The target was a relaxase/mobilization nuclease domain-containing protein from Prolixibacteraceae.

Target sequence: MVIVIHQATHTENALSYNEKKVKEGKAVFFHSRNTLSVNPFMYDEKHRLKNLLNIEKANTRVKNKCLHISFNPSVDDYRKLGDTTIRHEIDRMMEHMGYGNQPYFVYKHQDLERVHFHVVSTRIDRQTGRKIKDNYEKQKMQKFVQELEQKYDLLNQQT

Starting minibinder sequence: QELTEKERKFLQKLQNANGAGMSISIIIALLKAAKNGEKVEGLPQDDFTPEQLEIFIKMFEKKKKEEEAQ

Here is the predicted structure of the unmutated complex.
Amino acid sequence: MVIVIHQATHTENALSYNEKKVKEGKAVFFHSRNTLSVNPFMYDEKHRLKNLLNIEKANTRVKNKCLHISFNPSVDDYRKLGDTTIRHEIDRMMEHMGYGNQPYFVYKHQDLERVHFHVVSTRIDRQTGRKIKDNYEKQKMQKFVQELEQKYDLLNQQT
Amino acid sequence: QELTEKERKFLQKLQNANGAGMSISIIIALLKAAKNGEKVEGLPQDDFTPEQLEIFIKMFEKKKKEEEAQ
């Protein structure tokens, strides 16, 4: 299992990358949490982007507001987990990292042999407008990956 | 097999609703209601015949079984 926290990207660019892949049929909008309450048939890319950007407007000081995570199971790990378990473990990952109360959008990419998942959210706390602390975030994620691999008897793929 | 552009956009709308939190079971129930002539808000059901809606119902029934088997 490989989980990557991506650096130095804008929230609109991270979201637009994934939404473009959905339009091209190379990905699907797979899962979301803490989103706006709208008719799901009327919920689109503009609504998802506005949800994040409106929160980010509350903070004029922070430059790197985007949270973009890729969740990359091996072929064997994906067969062992499946979509339902992965939805649950992405929610647990977001809670572990301190983003459990943030709106986030998950995209399943299916254009390669290996399935990949992208999570897009904001580092700006939706209730306080302050940056959610990211101290030791690589170490915290590494601990989550180790626990995840133990929980499901997955192969250690950290390189 | 091959979907028209209109069918592809409709499928994408259904998949987007699932990503937004509408369960596969609810999507199937709403497609069946639409097939039977009930109006479903936000669904462009008038663009499709009952036979076309049945194809989408079967697609999502298969998807549900696949997720249950994981």
């Amino acid at each position: 299992m490989v989980i990557v926290i991506h650096q130095a990207t804008h929230t609109e660019n991270a979201l637009s990358y994934n939404e473009k892949k959905v339009k091209e049929g190379k990905a699907v909008f797979f899962h979301s949490r803490n989103t706006l309450s709208v008719n799901p048939f009327m919920y689109d890319e503009k609504h998802r982007l506005k949800n994040l950007l409106n929160i980010e407007k509350a903070n004029t000081r922070v430059k790197n507001k985007c949270l973009h995570i890729s969740f990359n199971p091996s072929v064997d790990d994906y067969r062992k987990l499946g979509d339902t378990t992965i939805r649950h473990e992405i929610d647990r990952m977001m809670e572990h990292m301190g983003y459990g109360n943030q709106p986030y959008f998950v995209y399943k990419h299916q254009d390669l042999e290996r399935v990949h998942f992208h999570v897009v959210s904001t580092r700006i706390d939706r209730q306080t407008g302050r940056k959610i602390k990211d101290n030791y975030e690589k170490q915290k994620m590494q601990k989550f990956v180790q626990e995840l691999e133990q929980k499901y008897d997955l192969l250690n793929q950290q390189t | 097999q091959e979907l028209t552009e209109k069918e592809r956009k409709f499928l994408q709308k259904l998949q987007n609703a699932n990503g937004a939190g509408m369960s596969i079971s609810i999507i199937i129930a709403l497609l069946k209601a639409a097939k039977n002539g009930e109006k479903v808000e936000g669904l462009p059901q008038d663009d499709f015949t009952p036979e076309q809606l049945e194809i989408f119902i079967k697609m999502f029934e298969k998807k549900k079984k696949e997720e249950e088997a994981q």

All structures and binding outcomes described here were computed by prediction rather than measured.

The first step was K62->A, at a position in the binder's helix 3 that had no steady contact with the target. The predicted verdict was an equivalent binder. The alanine made no lasting contact either, so the lysine appeared dispensable. The starting design remained the current lead.

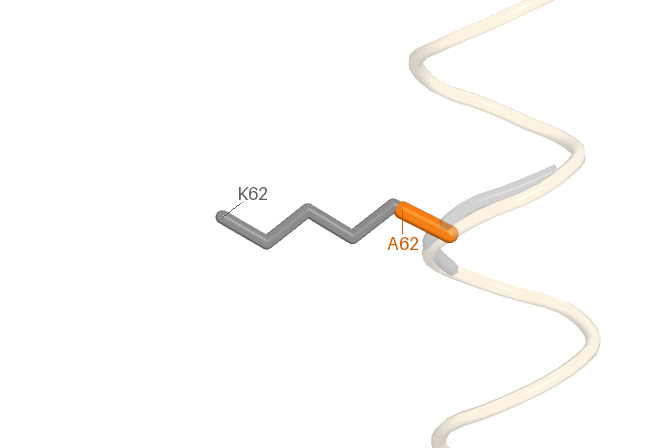
K62->A, with no target residue near enough to draw; close-ups show the old side chain in gray, the new one in orange and target residues in blue. The close-ups each come from a single predicted structure, whose polar contacts are dashed; only those that persist from model to model count as bonds in the text.

G19->A added a methyl group in helix 1, where the glycine backbone hydrogen-bonded to target S32, including to its backbone. The predicted grip on the target was looser than before. The variant could not be placed with confidence and was set aside. Such a close main-chain approach may leave no room for a side chain.

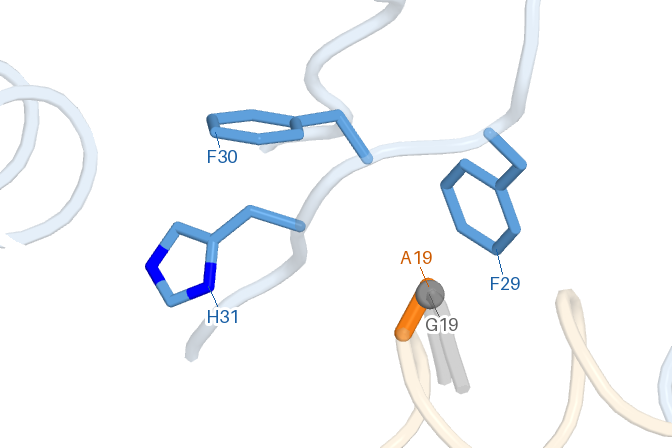
G19->A beside target F29, F30 and H31.

K13->R replaced a helix 1 lysine that lay against target F41 and hydrogen-bonded to its backbone. The mutation was classed as reducing predicted affinity and was not kept. No reliable pose emerged, but since the charge was preserved, the broader guanidinium group may have fitted poorly beside F41.

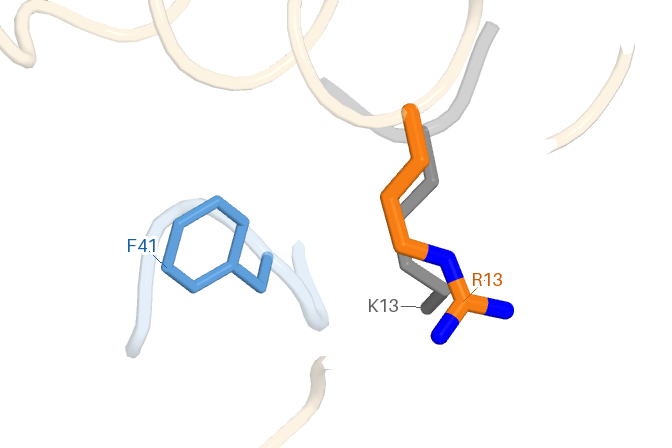
K13->R beside target F41.

E41->V altered a binder loop residue whose backbone hydrogen-bonded to target N39. This form was predicted to perform on a par with the current lead, which stayed in place. Valine kept the hydrogen bond, as was reasonable for a contact made by the main chain.

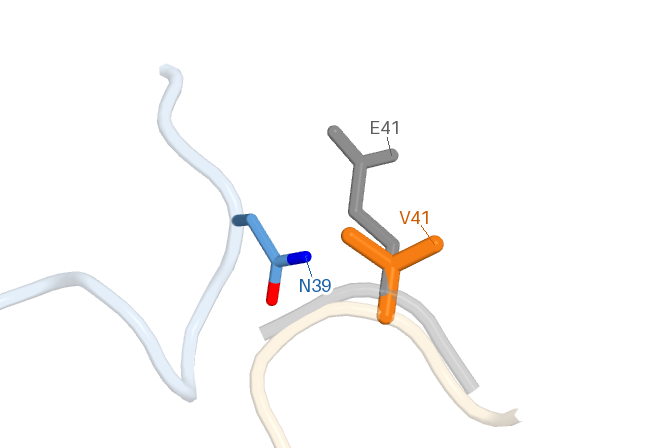
E41->V beside target N39.

E41->Q exchanged the acid for an amide at the same backbone contact with target N39. Prediction placed it level with the current lead, and it was not adopted. Its pose was uncertain, but the result agreed with valine in suggesting that the negative charge mattered little.

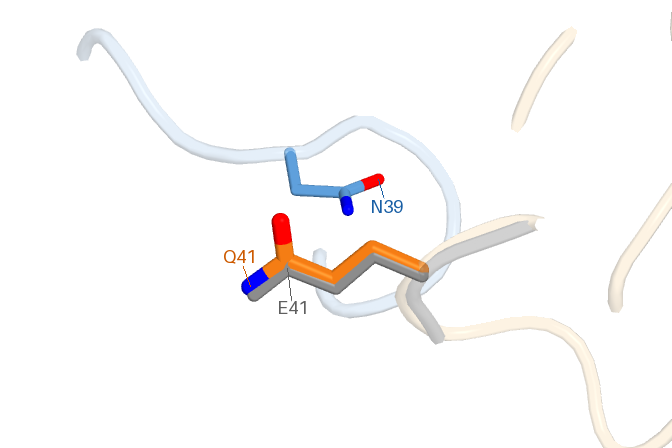
E41->Q beside target N39.

L30->N put a polar side chain in helix 2, where leucine rested against target F41. The variant was predicted to bind more tightly and became the current lead. Asparagine still packed against F41, so a large hydrophobic residue seemed unnecessary here, though the contacts did not explain the gain.

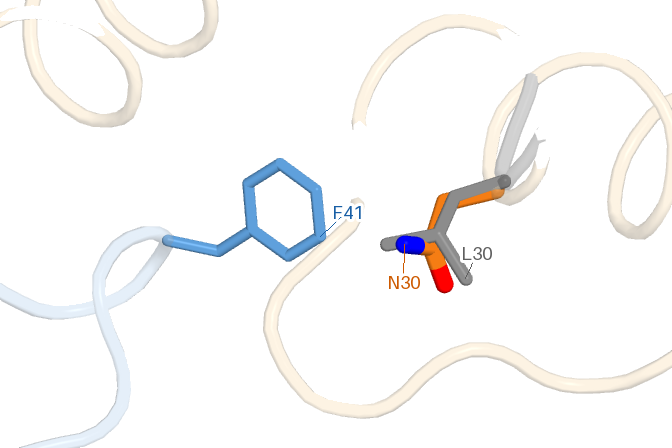
L30->N beside target F41.

The next step was A20->N/Q70->E. In helix 1, A20 touched target P40 and Y43, while the C-terminal Q70 lay against target G82 and D83 and hydrogen-bonded to the backbone of D83 and T84. The computed verdict was an improved binder, and both mutations were carried forward.

N20 retained the packing and added hydrogen bonds to the backbone of P40 and Y43. Binder N16, one helical turn away, left target F29 and bonded to the same two backbones and to target R48. E70 kept the glutamine's contacts and gained a hydrogen bond to T84, although its charge sat near the similarly charged D83. Amides suit the exposed backbone of a loop, making the asparagine network a plausible cause, but this step could not separate the two mutations.

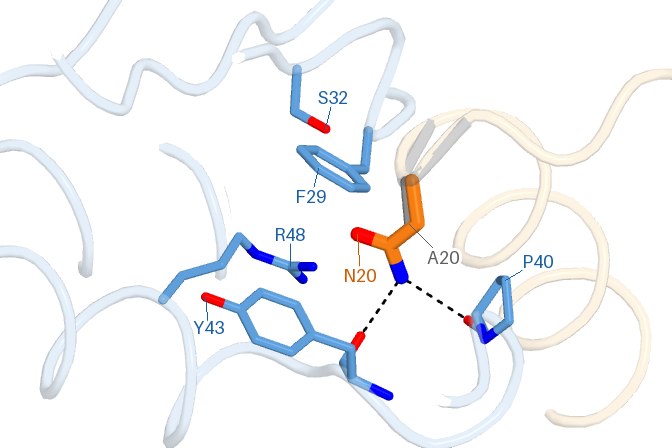
A20->N among target F29, S32, P40, Y43 and R48.

K13->F/L43->E changed two binder residues that met target F41: K13 hydrogen-bonded to its backbone, and the loop residue L43 packed against it. The predicted grip was far looser than before, and the pair was dropped. No dependable pose was found. Phenylalanine lacks the lysine's hydrogen-bond donor, and glutamate would bring a charge to an aromatic surface, so either or both could have been responsible.

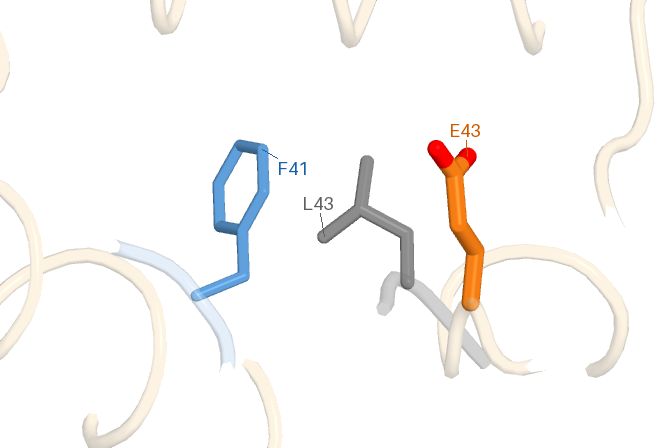
L43->E beside target F41, with the variant overlaid on the earlier design's pose.

L43->K substituted a long, positively charged side chain for the leucine touching target F41. It was classed as strongly reducing predicted affinity and was discarded. The binder's position was again uncertain. Lysine's flexible chain and charged tip were probably a poor substitute for branched, nonpolar packing.

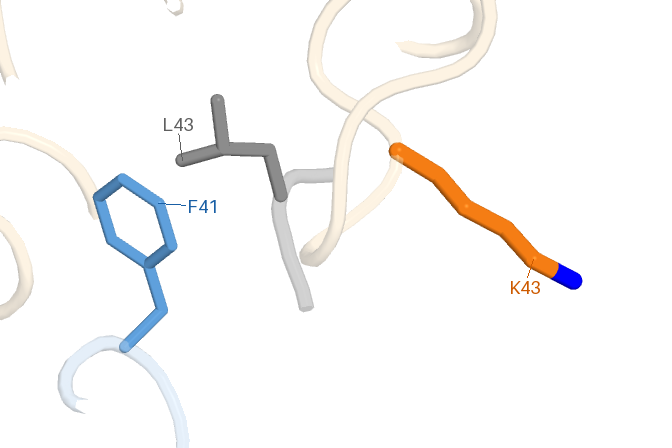
L43->K beside target F41, with the variant overlaid on the earlier design's pose.

N30->G/E41->L removed the helix 2 side chain that touched target F41 and changed the loop residue whose backbone bonded to target N39. This form was predicted to perform worse than the current lead and was not kept. G30 had no steady contact, binder L41 only grazed target F41 and lacked the N39 bond, and binder K13 lost its hydrogen bond to the F41 backbone. The pocket around F41 may have loosened, perhaps because glycine offers no packing and destabilizes helices, but the two mutations could not be judged separately.

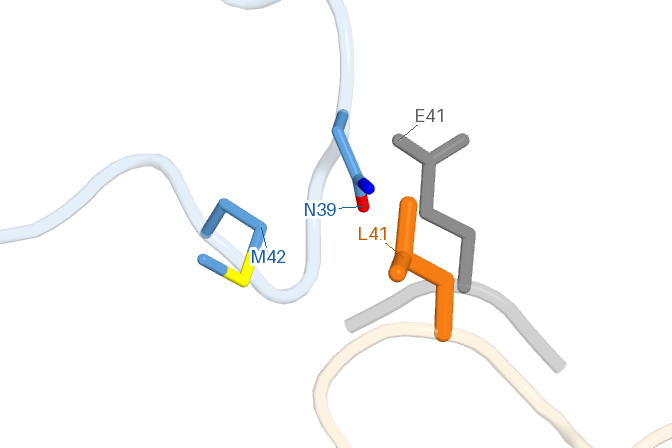
E41->L beside target N39 and M42.

L43->Q placed an uncharged polar residue where leucine packed against target F41. Prediction put it far below the current lead, and leucine stayed. Like the other variants at this position, it had no trustworthy pose. Because a neutral amide fared as poorly as lysine, the likely problem was the loss of hydrophobic packing, more than charge itself.

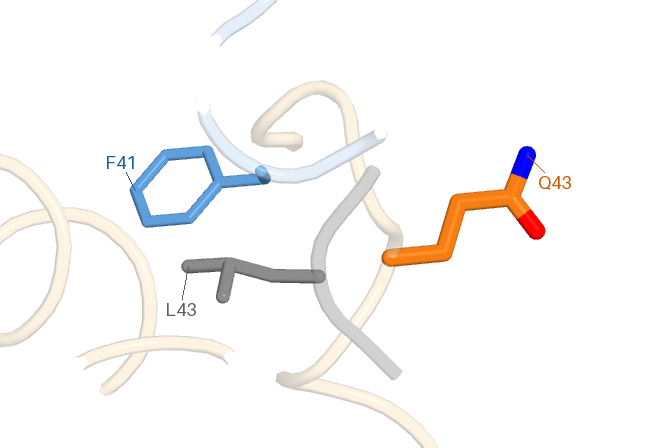
L43->Q beside target F41, with the variant overlaid on the earlier design's pose.

Q15->N shortened a helix 1 side chain that lay against target V28. The variant was predicted to bind about as tightly as the current lead and did not replace it. Asparagine still reached V28, suggesting that the two amides served similarly. Elsewhere, binder K63 no longer sat near the like charge of target R87, with no evident benefit.

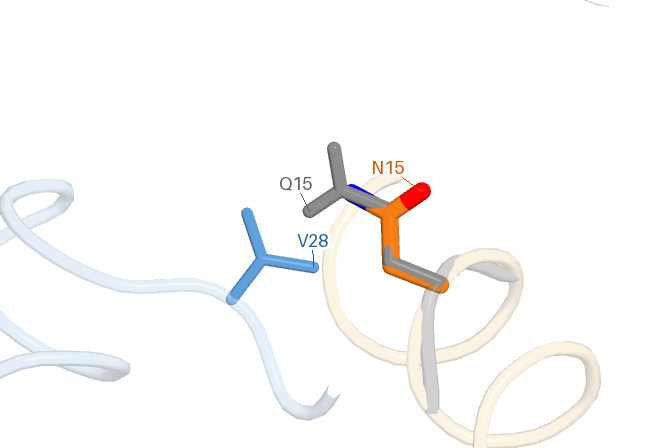
Q15->N beside target V28.

G19->S introduced a small polar side chain at the glycine whose backbone bonded to target S32. The predicted verdict was a severely impaired binder, and glycine was retained. No convincing pose was obtained. Together with the alanine result, this suggested that even a small side chain obstructed the approach to the target's strand.

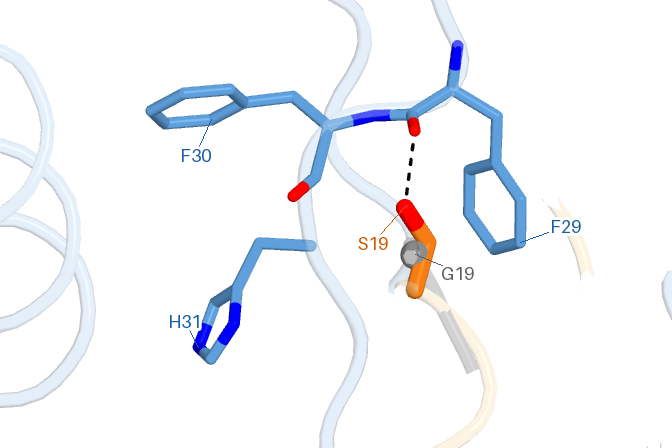
G19->S beside target F29, F30 and H31.

I24->Y/E41->Q combined a mutation in helix 2, where isoleucine had no steady target contact, with one at the loop residue bonded through its backbone to target N39. The predicted grip was tighter than before, and the double mutant became the current lead. Y24 only brushed target R87, Q41 kept the N39 bond, and binder K63 was no longer close to the like charge of R87. E41->Q alone had made little difference in an earlier background, which hinted at a role for the tyrosine. However, I24->Y was never tried alone, and these small contact changes did not clearly explain the gain.

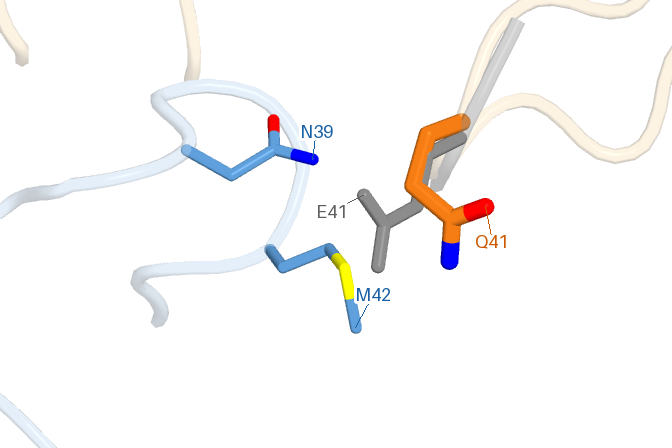
E41->Q beside target N39 and M42.

Q12->R/A17->V enlarged two helix 1 residues. Q12 hydrogen-bonded to the backbone of target V22, and A17 sat against target P40 and F41. The pair was classed as sharply reducing predicted affinity and was abandoned. The complex could not be modelled with confidence. Valine may have crowded P40 and F41, or arginine may have disturbed the V22 bond while bringing a positive charge near target K23; neither was tested separately.

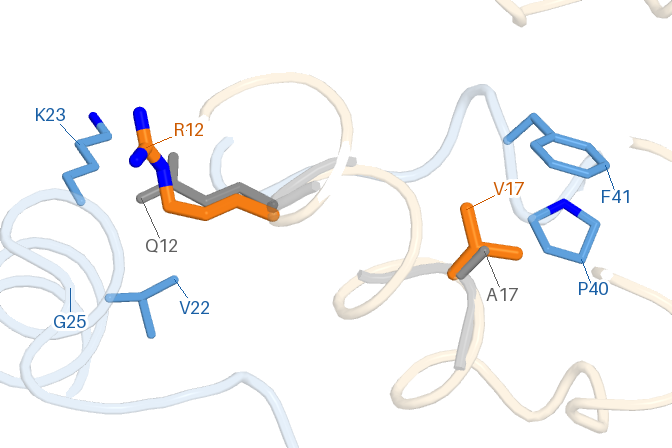
Q12->R/A17->V among target V22, K23, G25, P40 and F41.

N20->A restored the original residue where asparagine packed against target P40 and Y43 and bonded to their backbones. This form was predicted to perform worse than the current lead, so N20 stayed. Alanine preserved the packing but lost the hydrogen bonds. Binder N16 also lost its bonds to P40, Y43 and R48 and returned to target F29, while binder Q12 gained packing on target V22. This single reversal showed that N20 contributed in its own right, apparently both by bonding to the loop and by positioning N16.

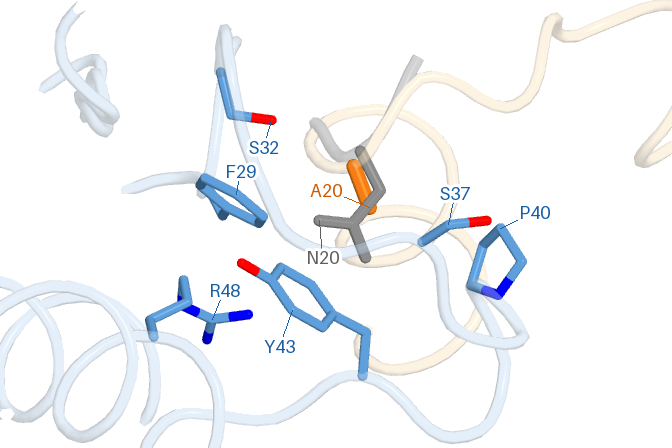
N20->A among target F29, S32, S37, P40, Y43 and R48.

N20->G removed the side chain altogether from the same contact with target P40 and Y43. Prediction placed it far below the current lead, and it was set aside. Glycine made only glancing contact with target F29 and S32, and binder N16 and Q12 shifted as they had with alanine. The order of asparagine, alanine and glycine suggested that hydrogen bonding and packing each contributed, and glycine may also have weakened the helix.

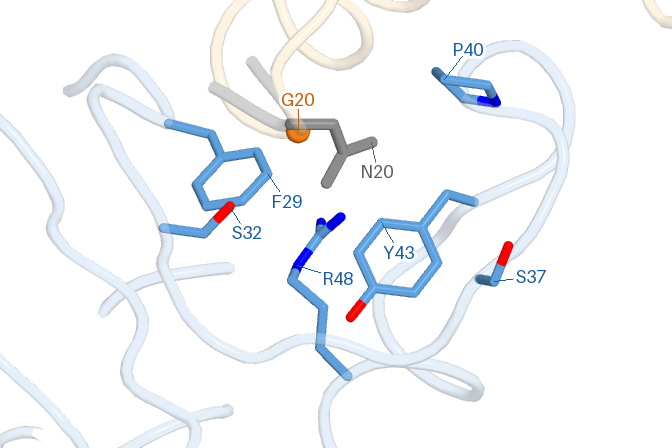
N20->G among target F29, S32, S37, P40, Y43 and R48.

E70->Y replaced the terminal glutamate, which lay against target G82 and D83, near the latter's negative charge, and bonded to the backbone of D83 and T84. The variant was predicted to bind less tightly than the current lead and was not kept. Tyrosine touched only G82. The lost hydrogen bonds and packing at the start of this target helix probably outweighed any relief of charge repulsion.

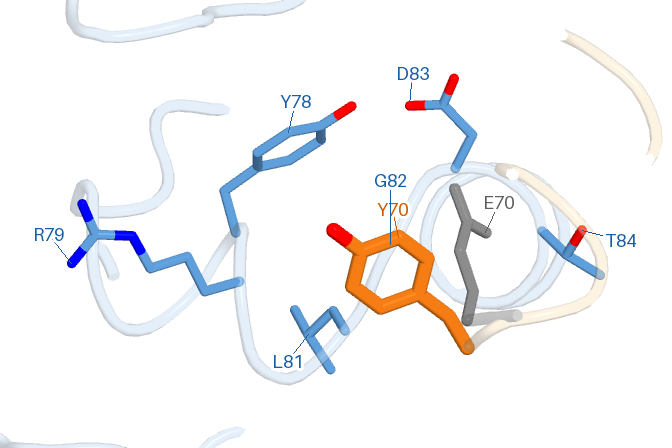
E70->Y among target Y78, R79, L81, G82, D83 and T84.

Q15->M exchanged the helix 1 amide resting on target V28 for a nonpolar side chain of similar length. The computed verdict was an improved binder, and it became the current lead. Methionine kept the V28 contact, and binder Q41 gained packing against target M42. A flexible hydrophobic chain probably matched the valine better than either glutamine or asparagine had.

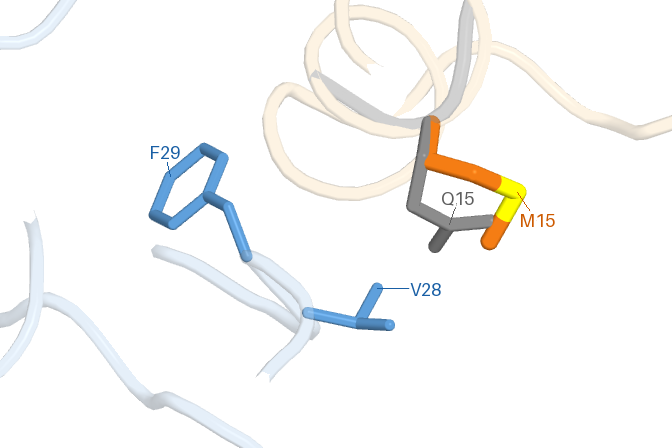
Q15->M beside target V28 and F29.

This design, carrying Q15->M/A20->N/I24->Y/L30->N/E41->Q/Q70->E, was the best overall. It was predicted to bind far better than the starting design, and its interface was modelled with confidence.

Final sequence: QELTEKERKFLQKLMNANGNGMSYSIIIANLKAAKNGEKVQGLPQDDFTPEQLEIFIKMFEKKKKEEEAE

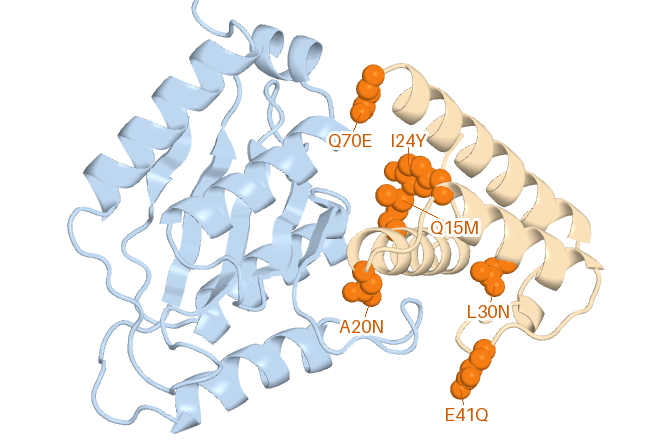
The whole final complex, with the target in pale blue, the binder in pale orange and the side chains that differ from the start as orange spheres.

The predictions favored a binder that enclosed target F41 and hydrogen-bonded to the loop around it. Binder K13, A17, M22, N30, V40 and L43 surrounded that residue. Position 43 called for hydrophobic leucine, lysine outperformed arginine at 13, and asparagine outperformed leucine at 30. Asparagines at 16 and 20 engaged the backbone of target P40 and Y43, with N16 also reaching R48. Beside the target's strand, the predictions favored glycine at 19 for backbone bonding to S32 and methionine at 15 against V28.

At the edges, binder Q12 bonded to the backbone of target V22 and K23, E67 formed a salt bridge with target R87, and position 70 suited a polar residue able to bond to the backbone of target D83 and T84. Binder position 41, which met target N39 through its main chain, tolerated valine or glutamine, and K62 appeared dispensable. The predictions argued against adding a side chain at 19, polar or charged residues at 43, alanine or glycine at 20, and tyrosine at 70. They also disfavored K13->F/L43->E, N30->G/E41->L and Q12->R/A17->V, which were tested only as pairs.